The target is a CdiI immunity protein domain-containing protein from Gammaproteobacteria, and the sequence here may cover only one domain. Its site spans helices and loops, offering hydrophobic side chains, exposed backbone and several charges, mostly acidic.

Target sequence: MESYKLIKSVLGGIYGAQLGLDDEEAIAAFRKDLQHEPFRKGIETELKKAFGDESLSWEKLMDDCEVSFFETEEEAKSVAKEFLWDVVFPAD

Starting antibody Fv: VH: EVQLVESGGGLVQPGRSLRLSCTASGFTLSKHSMSWVRQAPGKGLEWVAEIKSKANNYHTEYAESVKGRFTISRDDSKSIVYLQMNSLRTEDTALYYCTRVIELVSLWDGTTYYWMDVWGKGTTVTVSS VL: DIQMTQSPSSVSASVGDRVTITCRASQSISSHLNWYQQKPGKAPKLLIYAADSLRSGVPSRFSGSGSGTDFTLTISSLQPEDFASYFCQQSYSYPWTFGGGTKVEME

A model of the two together, with the target as the first chain:
């Protein structure tokens, strides 16, 4: 499938372990970018696809983007949900 | 745990040379741009030079006041950044800081934000007759 | 080169005061503006990046605002540890340049 380019850009470019941002700072930076409607629409589309994609390994994707190493797919997906989905689609 | 430690400062006569070293720890140096900033006694801050990360081909930038006399370089395998200072002048007298530069690309407009998030304690260079 | 004009050069203030420091760029720098604090004998410390983003661990009494050419650092209620010099710095284009600094001192 497509590479999930926007998700990879956020993971590597905002949540990368070597960037020196803590989680709160990274989430704030991501929220700032979400104010740009074309980017928001693109990331929404990718997230809806990625979280329903059974072939996607969040463990591998998070490691490849240098976010963190996770021992289980369940843990990796849970953190990915916190960093991405919950920021873009907050519960009301 | 992220630390930058400068060394190599001293007292030298005008026209002589010094090499400053900045030893980095607690992070992967090759992933970051690095800068030198100086502060003359009782004065403000002046950016001196910057060297980009490996991903940006180690590109360098210099302040006009030091261009042609100073050379910034790095050895990522040793986690060290250098500033070679040739043809030193009295106006180069300052406390020299090594800094880590953070680069954050804005994903919607494509511009890059830069800031110096970690600074060393500095090393003093005095150029005097 | 982009000149950064910082004002005032110094301010005398008391604990609890609201302190406002301004920084003006000679051309638009969008939001590419950082603020640093420096205490005597110490290295500068990053407070705010990208005009208004507070560095983790910096007290919430510090805030930044502005875009384009005019920027402000505000300390909402001055504390004893805030007596220091403050510098703005643009990162829009090389060479990076700093403002001349503002010394905040006890009245």
């Amino acid at each position: 499938m497509e590479s999930y380019k926007l998700i990879k850009s956020v993971l590597g470019g905002i949540y990368g372990a070597q960037l020196g941002l803590d989680d709160e700072e990274a989430i704030a930076a991501f929220r700032k970018d979400l104010q740009h409607e074309p980017f928001r629409k693109g990331i929404e589309t990718e997230l809806k696809k990625a979280f329903g994609d059974e072939s996607l390994s969040w463990e591998k994707l998070m490691d490849d983007c240098e976010v963190s190493f996770f021992e289980t797919e369940e843990e990796a997906k849970s953190v990915a949900k916190e960093f991405l989905w919950d920021v873009v689609f907050p519960a009301d | 745990e992220v630390q930058l430690v400068e060394s190599g400062g001293g007292l030298v006569q005008p026209g002589r040379s010094l090499r400053l070293s900045c030893t980095a720890s607690g992070f992967t140096l090759s992933k970051h741009s690095m800068s030198w900033v100086r502060q003359a006694p009782g004065k403000g801050l002046e950016w001196v030079a910057e060297i980009k990360s490996k991903a940006n081909n180690y590109h360098t930038e210099y302040a006009e006041s030091v261009k042609g006399r100073f050379t910034i370089s790095r050895d990522d395998s040793k986690s060290i950044v250098y500033l070679q200072m040739n043809s030193l002048r009295t106006e180069d007298t300052a406390l020299y800081y090594c800094t880590r530069v953070i680069e954050l690309v804005s994903l919607w407009d494509g511009t890059t934000y830069y800031w110096m998030d970690v600074w060393g304690k500095g090393t003093t260079v005095t150029v005097s007759s | 080169d982009i000149q950064m004009t910082q004002s005032p050069s110094s301010v005398s203030a008391s604990v609890g005061d609201r302190v406002t420091i301004t920084c003006r760029a000679s051309q638009s720098i969008s939001s590419h503006l950082n603020w640093y604090q420096q205490k005597p004998g110490k290295a500068p410390k990053l407070l705010i990046y990208a005009a208004d983003s507070l560095r983790s661990g910096v007290p919430s009494r510090f805030s930044g605002s502005g875009s384009g050419t005019d920027f402000t650092l505000t300390i909402s209620s001055l504390q004893p540890e805030d007596f220091a010099s403050y510098f703005c710095q643009q990162s829009y284009s090389y060479p990076w340049t700093f403002g001349g600094g503002t010394k905040v001192e006890m009245e």

All structures and changes in binding described here are computed predictions, not measurements. Binder residues carry H: or L: for the heavy or light chain and are numbered sequentially along each; target residues have no prefix.

At the start, CDR-H3 lies against S9, V10, I14, L19, D33, H36 and F39. CDR-H1 reaches the loop residues Q18 and E66, while CDR-L2 meets G20, D22, E25 and K32. Each variant is built on and compared with the template, meaning the best design so far.

The first variant carries H:W108Y in CDR-H3, where the tryptophan rests against D33 and H36. Predicted binding is essentially unchanged, and the template stays. The tyrosine keeps only the H36 contact; elsewhere, H:T28 gains a hydrogen bond to Q18 and L:R55 loses its bond to G20. These shifts may roughly cancel.

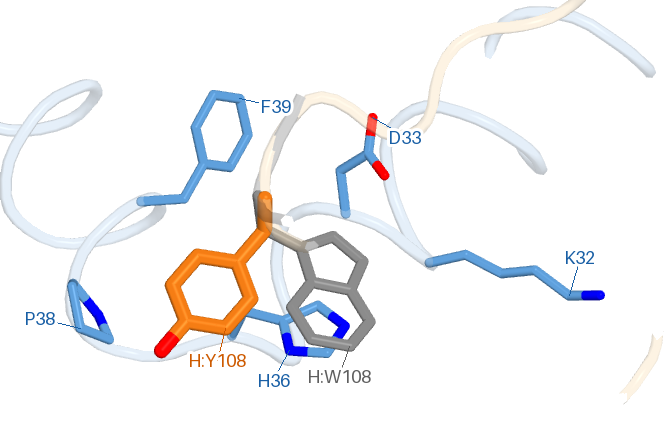
H:W108Y near D33, H36 and F39, with the old side chain in gray, the new one in orange and target residues in blue. Each close-up shows one of several predicted models, with close polar atoms joined by dashes; the description keeps to bonds found in a majority of the models.

L:R55Y replaces a CDR-L2 arginine that forms a salt bridge with E25 and a hydrogen bond to the G20 backbone. The edit is predicted to weaken binding greatly. The variant cannot be placed reliably on the target, so its contacts are unknown. A neutral tyrosine probably cannot stand in for a long, positive side chain beside E25.

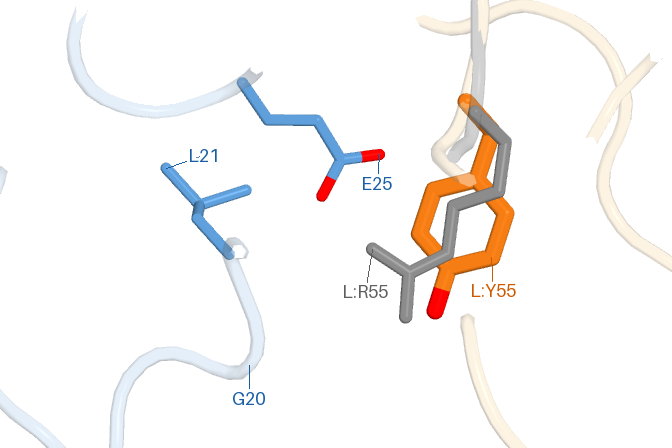
L:R55Y, overlaid on the template's pose, with G20, L21 and E25.

In CDR-L1, L:S31D changes a serine that has no consistent contact with the target. The modelled interface improves, and this variant becomes the template. The aspartate forms a salt bridge with K32, and this added charge pairing is the likely benefit. Meanwhile, H:W108 gains a hydrogen bond to H36, and the H:T28 backbone loses its bond to Q18.

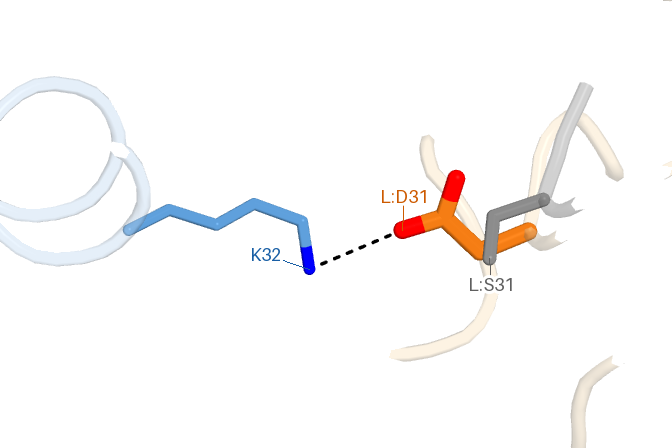
L:S31D beside the target's K32.

H:W108Y is now made on this template, whose tryptophan lies against H36 and F39 and hydrogen-bonds to H36. The result is a predicted loss. Tyrosine still touches H36, but has neither the hydrogen bond nor the F39 contact. The same edit was neutral earlier, which suggests that its cost depends on what the tryptophan is doing in a given template.

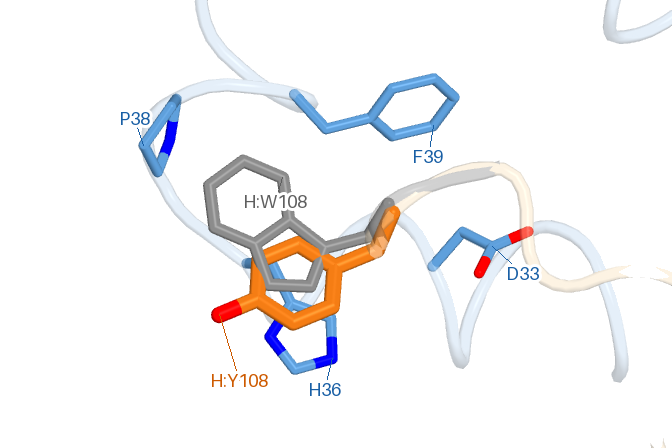
H:W108Y with D33, H36, P38 and F39.

L:D52S removes a CDR-L2 aspartate that makes a salt bridge with K32. It is predicted to be tolerated, though it brings no gain and is not kept. The serine makes no lasting target contact. One plausible reason the lost bridge matters so little is that L:D31 also pairs with K32.

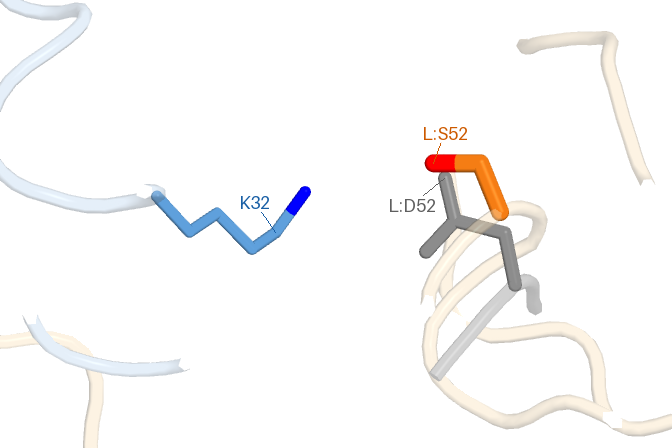
L:D52S next to K32.

The CDR-H1 edit H:H32Y exchanges a histidine that hydrogen-bonds to the Q18 backbone. Predicted binding is sharply reduced. No dependable bound arrangement emerges, so the cause is uncertain, but the longer tyrosine may not fit where histidine approaches the target's main chain.

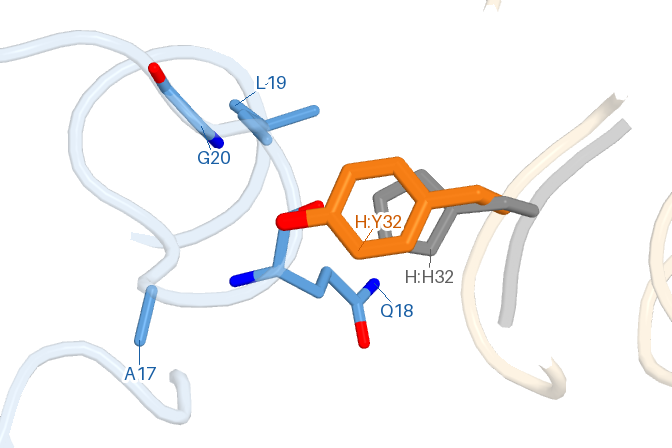
H:H32Y alongside A17, Q18, L19 and G20.

H:Y113H alters a CDR-H3 tyrosine that only grazes K32. This edit is predicted to be advantageous and joins L:S31D in the template. The histidine has no persistent target contact, and a hydrogen bond from H:S106 to D33 disappears. The contacts do not explain the gain.

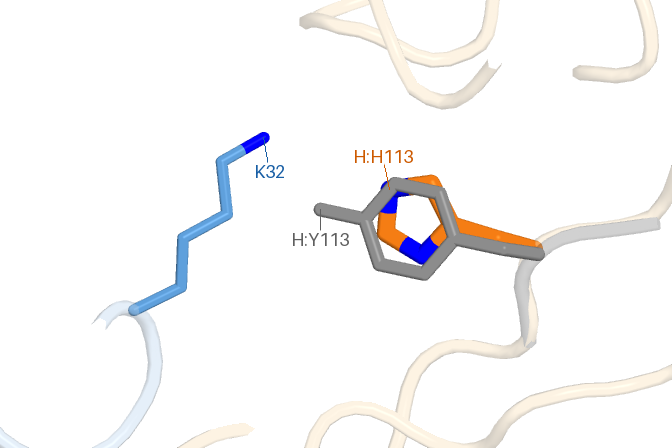
H:Y113H shown with K32.

Also in CDR-H3, H:I102T replaces an isoleucine in light contact with L19 and G20. The modelled interface deteriorates. Threonine brushes L19 alone, and being smaller and more polar, it may cover this partly hydrophobic loop less well.

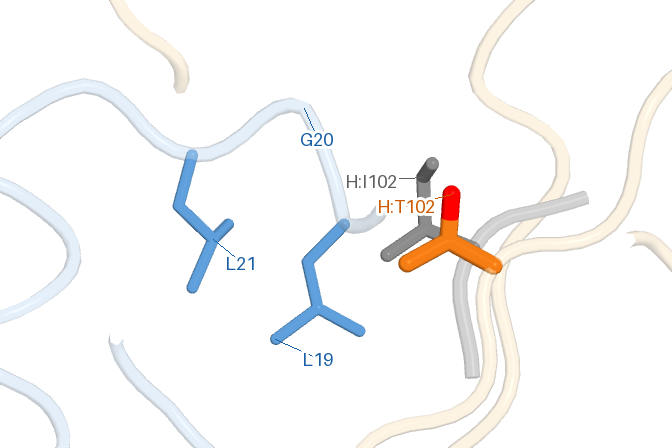
H:I102T by L19, G20 and L21.

H:W108N puts asparagine in place of the tryptophan, which in this template contacts D33, H36 and F39 and hydrogen-bonds to H36. A large predicted loss follows. The variant has no trustworthy modelled position on the target. A small amide can form hydrogen bonds, but presumably cannot replace the broad ring surface that meets H36 and F39.

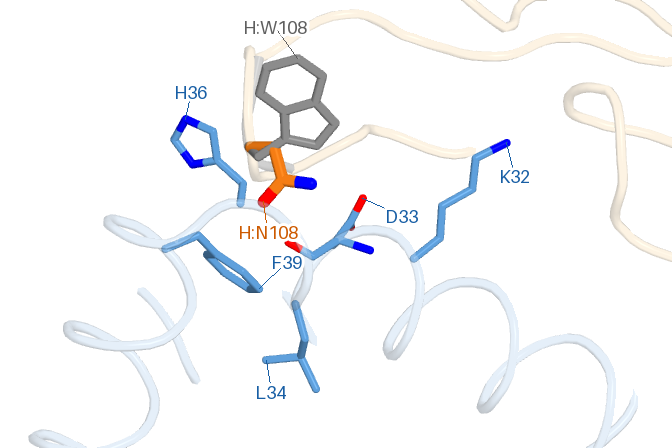
H:W108N among K32, D33, L34, H36 and F39.

With H:S106L, leucine replaces a CDR-H3 serine that makes marginal contact with D33. The edit is predicted to be severely damaging. The complex is too uncertain for new contacts to be read, although a hydrophobic group beside the D33 carboxylate could be costly, displacing water without offering a hydrogen bond.

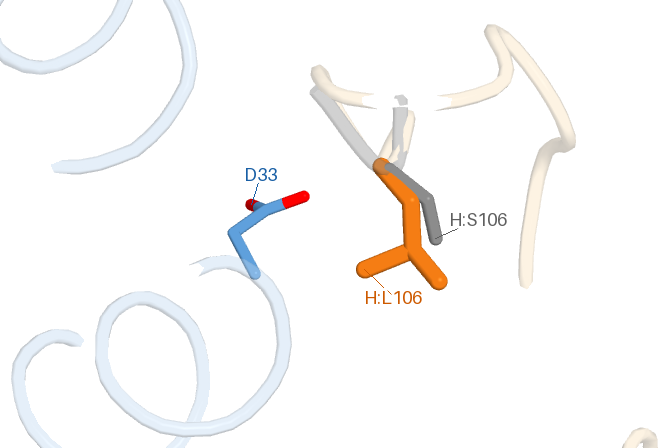
H:S106L near D33.

H:I102W brings a bulky ring to the position where isoleucine skims L19 and G20. Predicted binding is greatly reduced. The tryptophan does settle against both residues and hydrogen-bonds to the L19 backbone, but H:K31 loses its salt bridge with E66 and H:H32 its bond to Q18. The extra bulk may push CDR-H1 off the target, costing more than the local contacts repay.

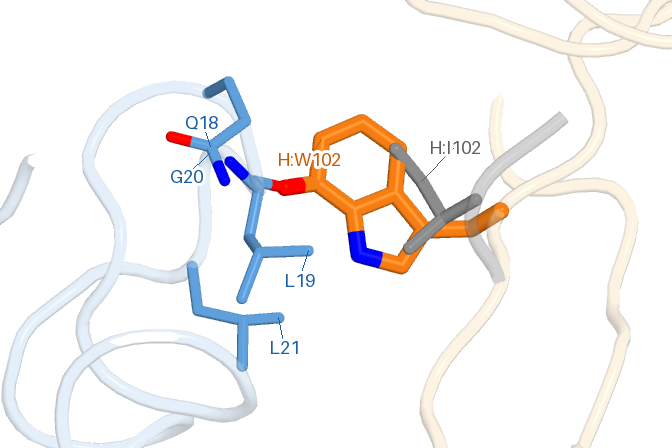
H:I102W with the loop from Q18 to L21.

H:W108F substitutes phenylalanine for the tryptophan that sits against D33, H36 and F39 and hydrogen-bonds to H36. It is predicted to weaken binding. Phenylalanine touches the same residues but has no ring NH for the hydrogen bond. That absence, or its smaller surface, may account for the loss, which is milder than with asparagine.

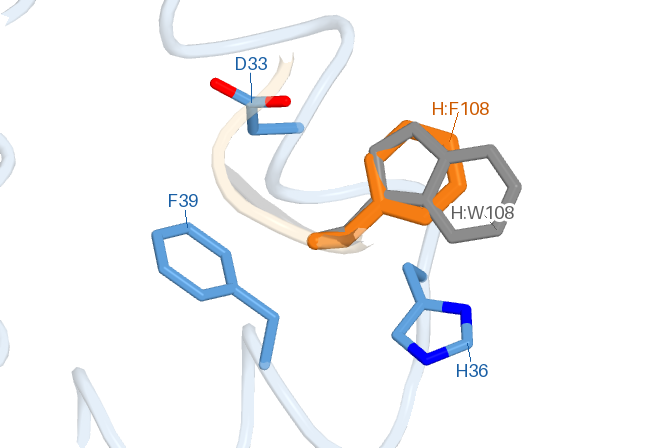
H:W108F beside D33, H36 and F39.

Back in CDR-H1, H:H32Q changes the histidine that leans on Q18 and hydrogen-bonds to its backbone. Predicted binding stays about the same, so the template keeps histidine. Glutamine gives up the packing but preserves the bond. Taken with the tyrosine result, this suggests that the position needs a hydrogen-bonding group of suitable reach more than a ring.

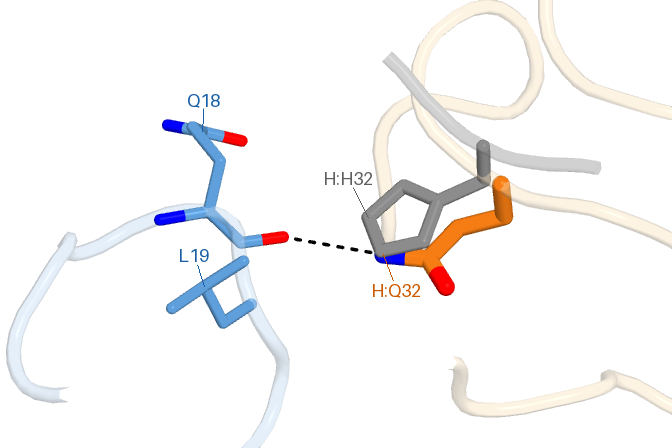
H:H32Q next to Q18 and L19.

L:D52L swaps the CDR-L2 aspartate paired with K32 for leucine. The outcome is a predicted loss. Leucine finds no stable target contact, although H:S106 regains its hydrogen bond to D33. Since serine gave up the same salt bridge without evident cost on an earlier template, leucine's bulk or hydrophobicity in a charged neighbourhood is the likelier problem.

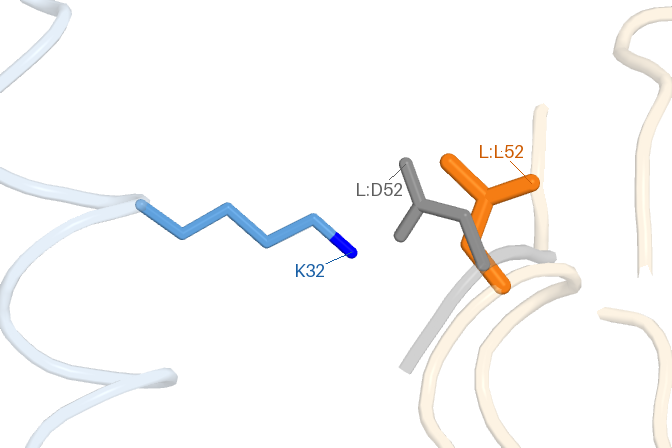
L:D52L shown with K32.

H:S106Q places glutamine where the CDR-H3 serine just reaches D33. The edit is predicted to strengthen binding and is carried forward. Glutamine itself touches D33 only lightly. Elsewhere, the H:W108 backbone gains a hydrogen bond to D33 and H:T28 gains one to Q18, while H:W108 loses its bond to H36 and H:L107 its contact with S9. The benefit may come from a resettling of the loop, and the contrast with leucine suggests that polarity matters more here than size.

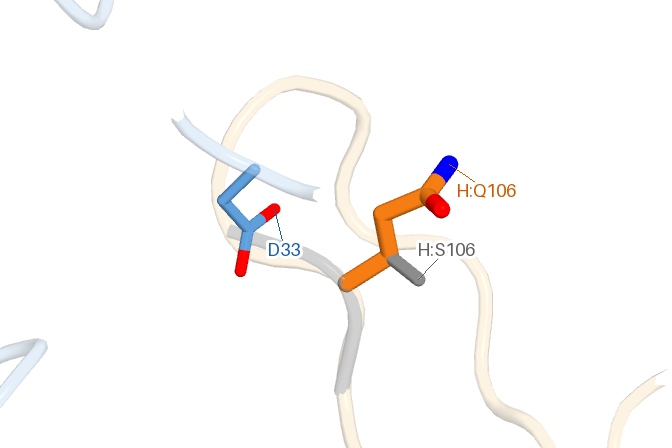
H:S106Q beside the target's D33.

The best design overall combines L:S31D, H:Y113H and H:S106Q. Its predicted binding is much improved over the start, and its interface is modelled with moderate confidence.

Final design: VH: EVQLVESGGGLVQPGRSLRLSCTASGFTLSKHSMSWVRQAPGKGLEWVAEIKSKANNYHTEYAESVKGRFTISRDDSKSIVYLQMNSLRTEDTALYYCTRVIELVQLWDGTTHYWMDVWGKGTTVTVSS VL: DIQMTQSPSSVSASVGDRVTITCRASQSISDHLNWYQQKPGKAPKLLIYAADSLRSGVPSRFSGSGSGTDFTLTISSLQPEDFASYFCQQSYSYPWTFGGGTKVEME

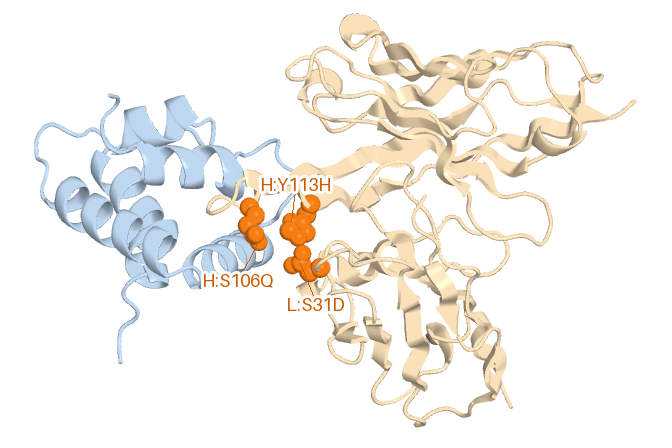
The whole final complex, with the target in pale blue, the binder in pale orange and side chains that differ from the start as orange spheres.

Against this target, the predictions favor a hydrophobic CDR-H3 contact supported by polar anchors. Tryptophan is preferred at H:108, against D33, H36 and F39, and no smaller replacement improves on it. H:L107 covers V10, I14, D33 and F39, and H:L104 meets L21, though neither is tested by an edit. Isoleucine suits H:102 better than a smaller polar or much larger side chain. Glutamine is favored at H:106 and histidine at H:113, despite little direct contact.

Among the anchors, the predictions favor arginine at L:55 for E25 and the G20 backbone, and histidine or glutamine at H:32 for the Q18 backbone, with H:K31 left within reach of E66. Near K32, they favor acidic or small polar light-chain residues. Aspartate at L:31 is a predicted gain, although in the final model K32 pairs with L:D52 and L:S53 instead. The choices to avoid are tyrosine at L:55 or H:32, leucine at H:106 or L:52, tryptophan at H:102, and a small polar residue such as asparagine at H:108.